User: A protein surface that mixes charged side chains, hydrophobic groups and exposed backbone poses a chemical problem: a binder has to cover the greasy parts without stranding polar groups away from water. How does that play out for urease accessory protein UreE and this helical minibinder?

Target sequence: MRMNKQIVVTDWIKEKPKLGSFLKLTLSSDERRILRGKRLTDCDQEIILQLPREGKLNDGDILSTNKSNFYVEIVAKKENLIEISSNSKIELIKTAYHLGNRHVELEIEEGILLTKSDYVIKNMLLNFKVNIKNTKKKFFPERGAHSHE

Starting binder: SERLLPMMQAYLQEAYDILAENIDEETATYFQQAALVGFFDLGLSEEQLESALREAVGIAREAARRGDGALAIRELKQLIARLAREQEQ

In silico complex, binder last:
């Protein structure tokens, strides 16, 4: 028998089992992109991610492990964000374009943009006709925000 | 054992409820999940496991009475460590 006390996370499962132990793993938006390696669960249990699929971990994902009836539930971490809004749809679109051109990660929702709180980003936003406010929310940046050529 | 998981979950839900109501949900979640993992791997008999679970609920009640979440976590870890040592002997 291999390392039988070591919890190894192996695959996604389609439905949350009705009976089982669900270890919560709270991860930031950046951490949800990494599918391999050691992690500490929310209760400080060491686990090893060895997921076979490409992509990222999503909020609410249920993962199987090498231990029967032990599962990992992915929880998106609440992050300090800037919420960006405008009464002008075109100004919000221009803002998204310019932030995207600078490789700023954005979540795009109806009428608002969200990005990680950063004083450099806040200062840049003073040059745009937008409103900003601080918020603490789960962050789901748009796909492709980290595309670098 | 997997057969005993429902008993574990029932007792640890009681501990969760006590800690969530009287301290906070973060402490309650930590306690519940750490106890489940810690007790599951020890290979306790059903009698030993039920005794350990009752002790864990007692820890939660005392911590709730004092409003001390750190106490709950420290005492739980000490309980698991003690049981682990006893199983190795």
């Amino acid at each position: 028998m291999r390392m039988n006390k070591q919890i190894v996370v192996t695959d996604w499962i389609k439905e949350k089992p009705k009976l089982g132990s669900f270890l919560k793993l709270t991860l930031s938006s950046d951490e949800r992109r990494i599918l391999r390696g050691k992690r500490l669960t929310d209760c400080d249990q060491e686990i090893i991610l060895q997921l076979p699929r490409e992509g990222k971990l999503n909020d609410g994902d249920i993962l199987s492990t090498n231990k029967s009836n032990f599962y990992v539930e992915i929880v998106a971490k609440k992050e300090n964000l800037i919420e960006i809004s405008s009464n002008s749809k075109i100004e919000l679109i221009k803002t998204a374009y310019h932030l995207g051109n600078r490789h700023v990660e954005l979540e795009i929702e109806e009428g608002i943009l969200l990005t990680k709180s950063d004083y450099v980003i806040k200062n840049m936003l003073l040059n745009f006709k937008v409103n900003i406010k601080n918020t603490k929310k789960k962050f789901f940046p748009e796909r492709g925000a980290h595309s670098h050529e | 054992s997997e057969r005993l998981l429902p008993m574990m979950q029932a007792y640890l839900q009681e501990a969760y409820d006590i800690l969530a109501e009287n301290i906070d949900e973060e402490t309650a979640t930590y306690f519940q999940q750490a106890a489940l993992v810690g007790f599951f791997d020890l290979g306790l008999s059903e009698e030993q496991l039920e005794s350990a679970l009752r002790e864990a609920v007692g820890i939660a009640r005392e911590a709730a009475r004092r409003g001390d979440g750190a106490l709950a976590i420290r005492e739980l870890k000490q309980l698991i460590a003690r049981l682990a040592r006893e199983q190795e002997q």

Advisor: We can compare each edited binder with the working design, meaning the best so far. Every structure and effect on binding here is a computed, presumably reasonable guess, and none is a measurement.

User: Might the Y16R design be expected to bind more poorly than the start?

Advisor: Binder Y16 is in helix 1, with unknown contacts because the start has no reliable placement on the target. Yes, poorer binding is expected. The placement stays uncertain with arginine, so contacts offer no explanation.

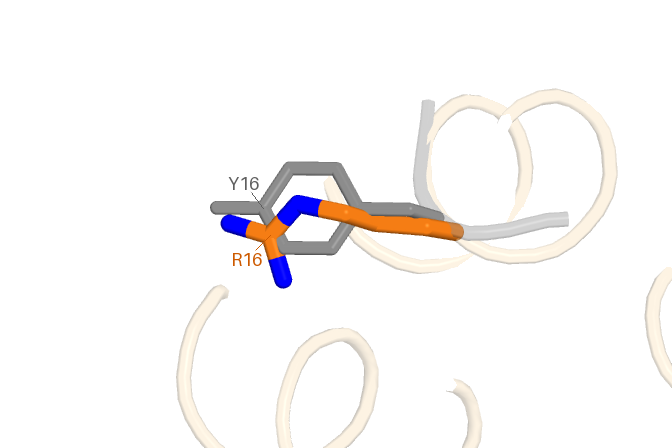
Y16R has no target residue near enough to draw; close-ups show the old side chain in gray, the new in orange and target residues in blue. Only one of the repeated predictions is pictured each time, with dashes for its possible hydrogen bonds; the text goes by what most predictions agree on, which may be fewer bonds.

User: Does V37N gain or lose affinity?

Advisor: Binder V37, in helix 2, likewise has no assignable partners. The design is predicted to lose affinity. Asparagine is more polar than valine and poorly suited to helices, but without a trustworthy complex any explanation is speculative.

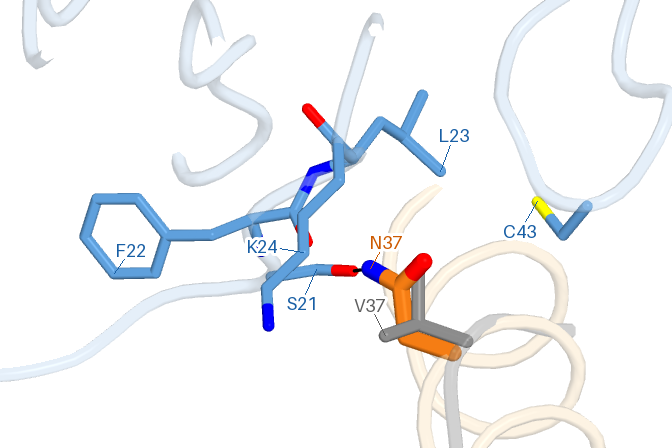
V37N, with the old binder overlaid on the new pose, is shown beside target S21, F22, L23, K24 and C43.

User: Is L5N an improvement?

Advisor: Binder L5 lies in helix 1, its contacts also unresolved. No, the prediction is a step backward. The binder still finds no convincing position, leaving the cause open.

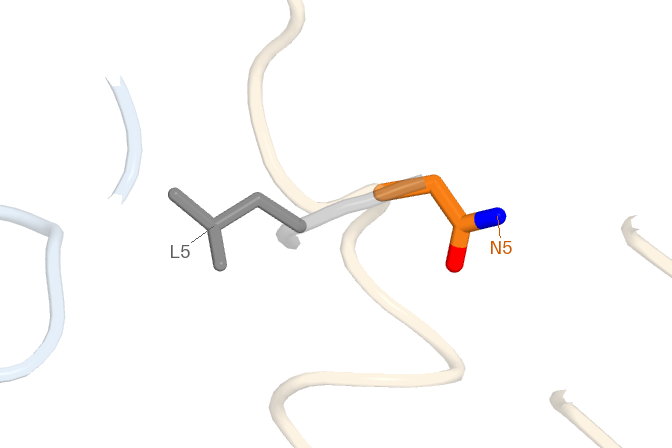
L5N is shown with no target residue close enough to draw.

User: Should L5T be considered a gain-of-binding edit?

Advisor: It replaces the same unplaced leucine. No, it is expected to lose binding, again with an uncertain complex. Threonine and asparagine are both less hydrophobic and less helix-friendly than leucine, which might account for both results. The start remains the working design.

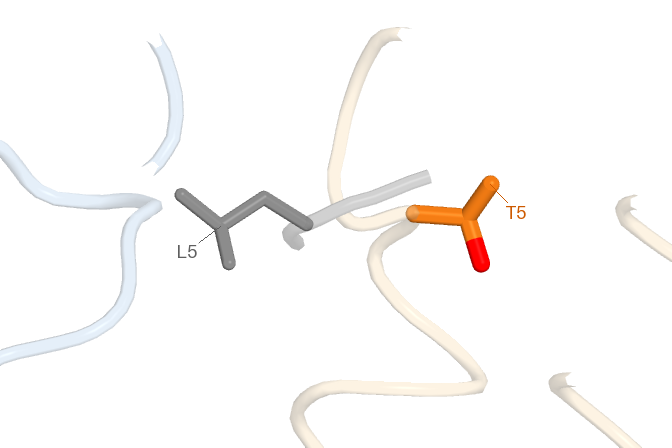
L5T appears with no target residue in drawing range.

User: How does D41F alter the interaction?

Advisor: Binder D41 is in helix 2, with no dependable contacts. The predicted interaction is enhanced, and D41F is carried forward. The binder now takes a defined position, with F41 resting against target M3, K5, I7 and K67. The ring probably covers hydrophobic side chains and the lysines' hydrocarbon stems, where aspartate would be costly to bury.

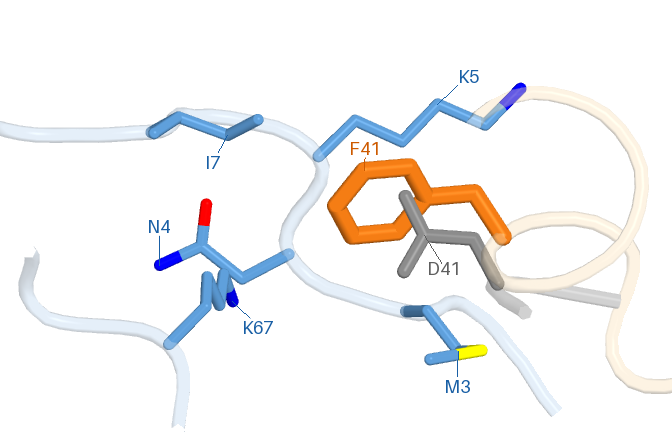
D41F is shown among target M3, N4, K5, I7 and K67.

User: Might adding L36Q weaken binding?

Advisor: Binder L36, in helix 2, lies against target S21. No, this design should bind better, so L36Q is kept. Glutamine stays against target S21, while binder Q33 gains contact with target F22. An amide may suit this polar stretch of strand, though the unchanged partner at position 36 leaves that uncertain.

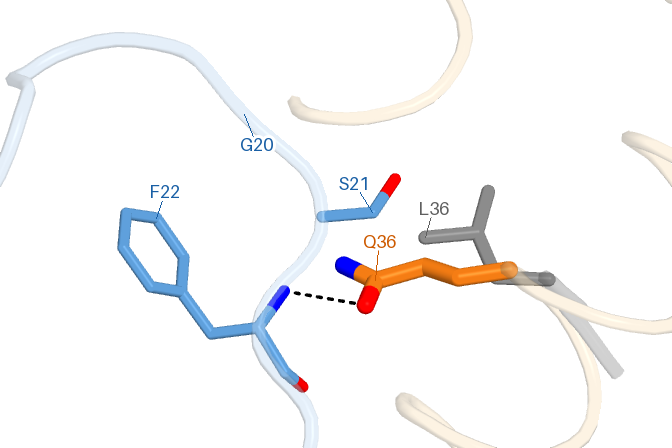
L36Q is shown beside target G20, S21 and F22.

User: Does Q33M gain or lose affinity against that working design?

Advisor: Binder Q33, in helix 2, hydrogen-bonds to the backbone of target F22 and K24 and touches target F22, L23, K24 and C43. The edit loses predicted affinity. Methionine meets target L23, K24, D42 and C43 but makes no backbone bonds, the likely cost. Binder L5 also parts from target L19, and binder Y30 from target D42.

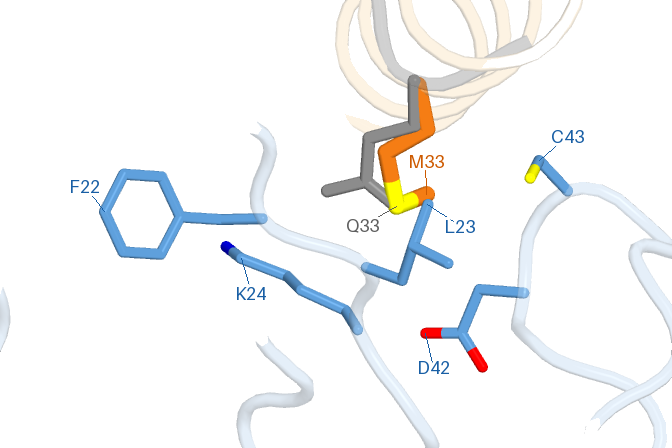
Q33M is shown with target F22, L23, K24, D42 and C43.

User: Is Q36M an improvement over the working design?

Advisor: Binder Q36 sits against target S21. No, it is predicted to be on par, and glutamine stays. Methionine keeps that contact. Binder F41 gains target N4, while binder Y30 loses target D42 and binder Q33 loses target F22. Since methionine does as well, glutamine's advantage over leucine may come from a flexible chain with no gamma branch more than from polarity.

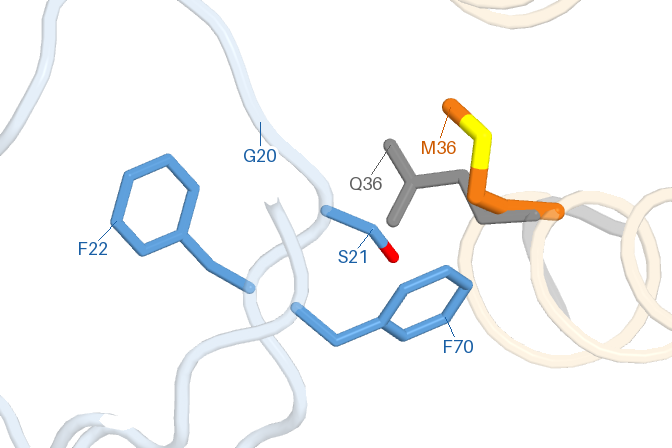
Q36M is shown near target G20, S21, F22 and F70.

User: Should P6E count as a gain of binding?

Advisor: Binder P6, in helix 1, only grazes target L19. No, the computed effect is neutral, so proline stays. Binder E6 and E2 both settle against target L19, but binder L5 leaves it. Binder Y30 also loses target D42, and binder E88 its salt bridge to target R2. The gains and losses plausibly cancel.

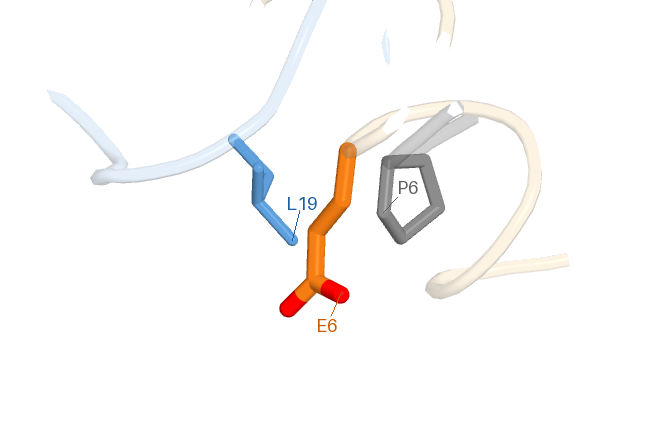
P6E is shown next to target L19.

User: State how Q9L alters the interaction.

Advisor: Binder Q9, in helix 1, lightly brushes target K18, L19 and G20. Predicted binding is essentially unaltered, and the edit is not kept. Leucine only skims target L19 and G20, probably burying too little to help. Binder F40 gains target K67, and binder E88 trades its salt bridge with target R2 for a hydrogen bond to the backbone of target M1.

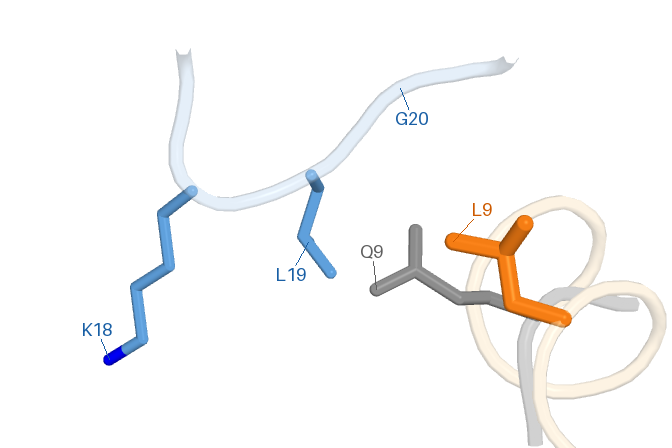
Q9L is shown beside target K18, L19 and G20.

User: Might M8L bind more poorly?

Advisor: Binder M8, in helix 1, has no persistent target contact. Yes, poorer binding is expected. Leucine just reaches target S21, and binder T29 gains target K24. However, binder L5 loses target L19, binder Q33 its bond to the target F22 backbone, and binder E88 its bridge to target R2. The edit may act indirectly, shifting how the helices sit.

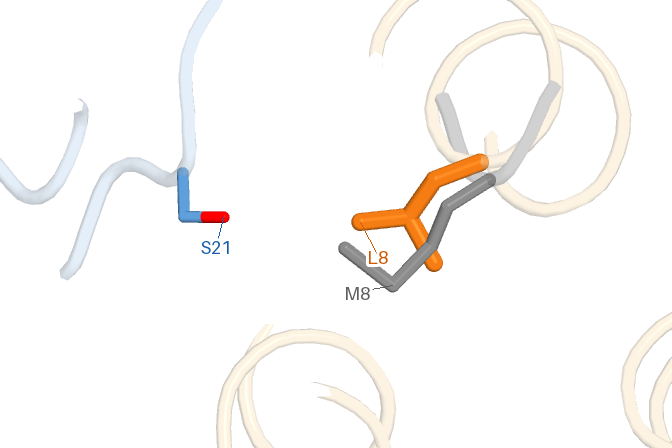
M8L is shown near target S21.

User: Explain whether T29S gains or loses affinity.

Advisor: Binder T29, in helix 2, makes only glancing contact with target K24. The design gains predicted affinity, and T29S joins the working design. Serine's contact is just as faint. Binder F40 gains target K67, while binder Q33 loses its packing and backbone bond with target F22, and binder E88 its bridge to target R2. Removing a methyl group may let the helix resettle, but these contacts do not clearly explain the gain.

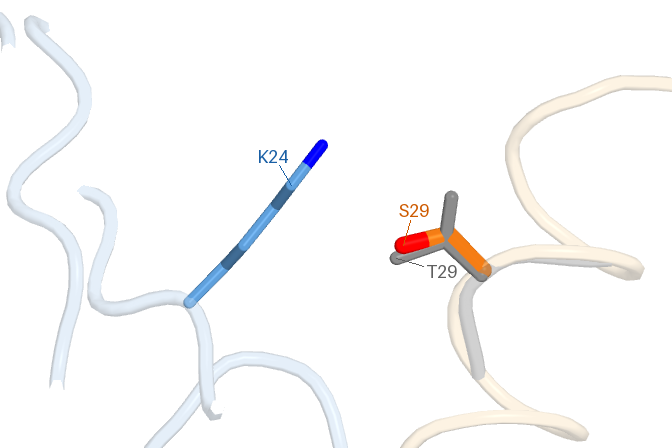
T29S is shown beside target K24.

User: With serine in place, is Q33M an improvement?

Advisor: Binder Q33 now touches target L23, K24 and C43 and hydrogen-bonds to the K24 backbone. No, it is again a predicted step backward. Methionine contacts target L23, K24, D42 and C43 without that bond. Binder E88 regains target R2, but binder L5 loses target L19 and G20, and binder Q9 loses target L19. Losing in both settings suggests that the amide's grip on the backbone matters.

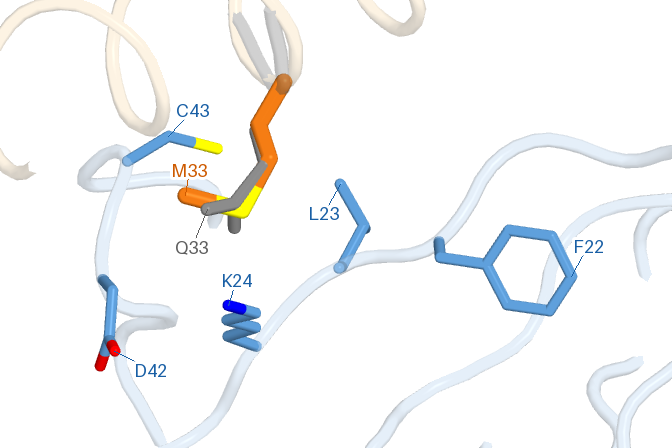
Q33M is shown among target F22, L23, K24, D42 and C43.

User: Should S29D be considered a gain-of-binding edit?

Advisor: Binder S29 hardly reaches target K24. No, binding is modelled as unchanged, so serine stays. Aspartate forms a salt bridge with target K24, while binder Q9 loses contact with target L19. A surface ion pair often barely repays the cost of shedding water and restraining a lysine, which may be the case here.

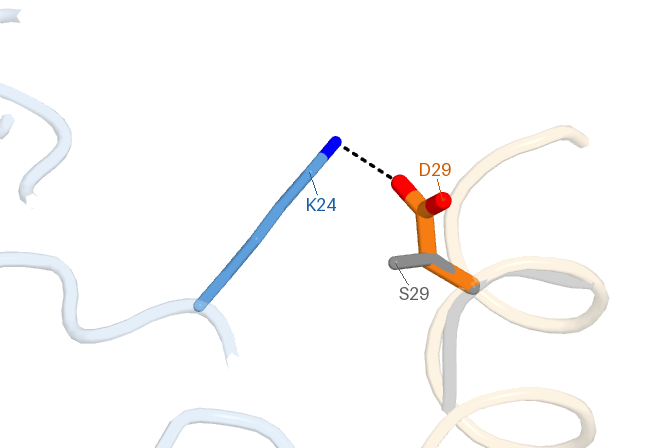
S29D is shown next to target K24.

User: How does F40Q change the interaction?

Advisor: Binder F40, in helix 2, leans on target K67 and F70. The expected strength is about the same, and phenylalanine stays. Glutamine keeps target F70 and hydrogen-bonds to target S21. Binder F41 also reaches target F70, while binder L5 loses target L19 and G20, and binder Q9 loses target L19. The new polar bond may offset the lost packing.

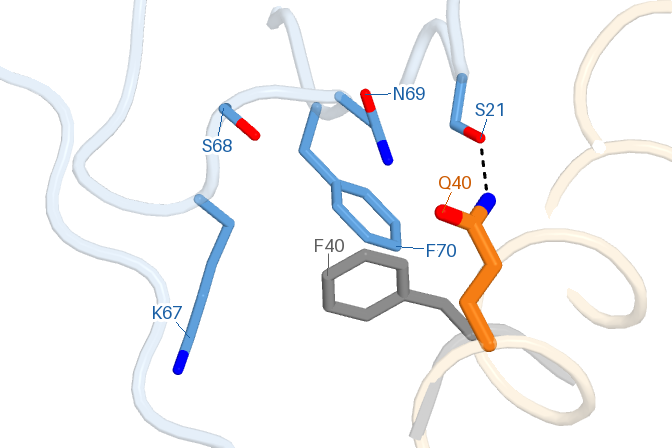
F40Q is shown with target S21, K67, S68, N69 and F70.

User: Might L5F be expected to bind more poorly?

Advisor: Binder L5 now nestles against target L19, G20 and N69. Yes, weaker binding is predicted. The ring lies against target N69 and F70 instead, and binder E2 touches and hydrogen-bonds to target S68. Meanwhile binder P6 loses target L19, binder F40 loses target K67, and binder Q36 loses a hydrogen bond that the working design makes to the target F22 backbone. The extra bulk probably nudges the binder out of position.

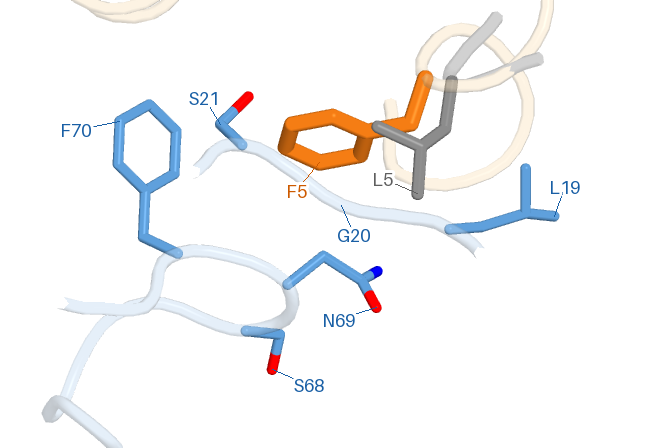
L5F is shown among target L19, G20, S21, S68, N69 and F70.

User: Does F41M gain or lose affinity?

Advisor: Binder F41 covers target K5, I7 and K67. The design is computed to lose affinity. Methionine keeps the lysines but misses target I7, suggesting that the broad ring fills this patch better. Binder A34 gains target C43, while binder Q9 loses target L19 and its hydrogen bonds to the backbone of target K18 and G20.

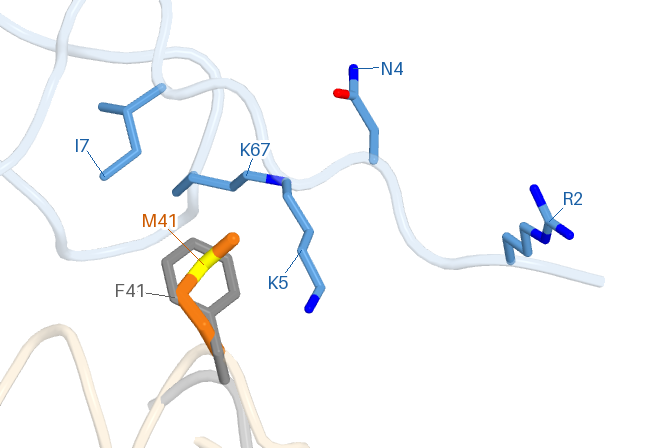
F41M is shown with target R2, N4, K5, I7 and K67.

User: Which design comes out best overall?

Advisor: D41F+L36Q+T29S does. It is predicted to bind far better than the start, with a confidently modelled interface.

Its sequence: SERLLPMMQAYLQEAYDILAENIDEETASYFQQAAQVGFFFLGLSEEQLESALREAVGIAREAARRGDGALAIRELKQLIARLAREQEQ

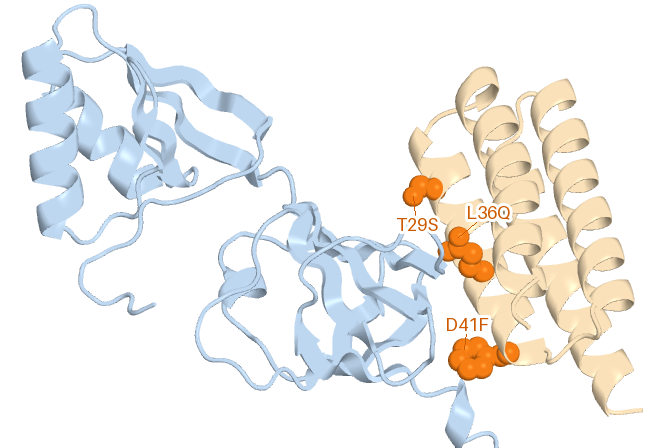
The whole final complex shows the target in pale blue and the binder in pale orange, with side chains that differ from the start as orange spheres.

User: What does this target want from a binder?

Advisor: The predictions favor hydrophobic cover beside hydrogen bonds to the target's backbone, mostly supplied by helix 2. They prefer an aromatic ring at binder position 41, over target K5, I7 and K67, and glutamine at 33, bonding to the target K24 backbone. Binder position 36 suits flexible glutamine or methionine against target S21, position 29 takes serine or aspartate, and position 40 accepts phenylalanine or glutamine. Binder V37 covers target L23, Q45 and F70, while binder Y30, never edited, lies along target D42, C43 and D44 and hydrogen-bonds to D44.

On helix 1, the predictions favor leucine at binder position 5, against target L19, G20 and N69, and methionine at 8. Binder P6 and Q9 also meet the loop around target L19, but tolerate glutamate and leucine respectively.

They disfavor aspartate or methionine at binder position 41, methionine at 33, leucine at 8 or 36, threonine at 29 and phenylalanine at 5. Small polar residues at 5 and asparagine at 37 also fare worse, though only in uncertain complexes. An added salt bridge or a greasier side chain does not by itself improve predicted binding.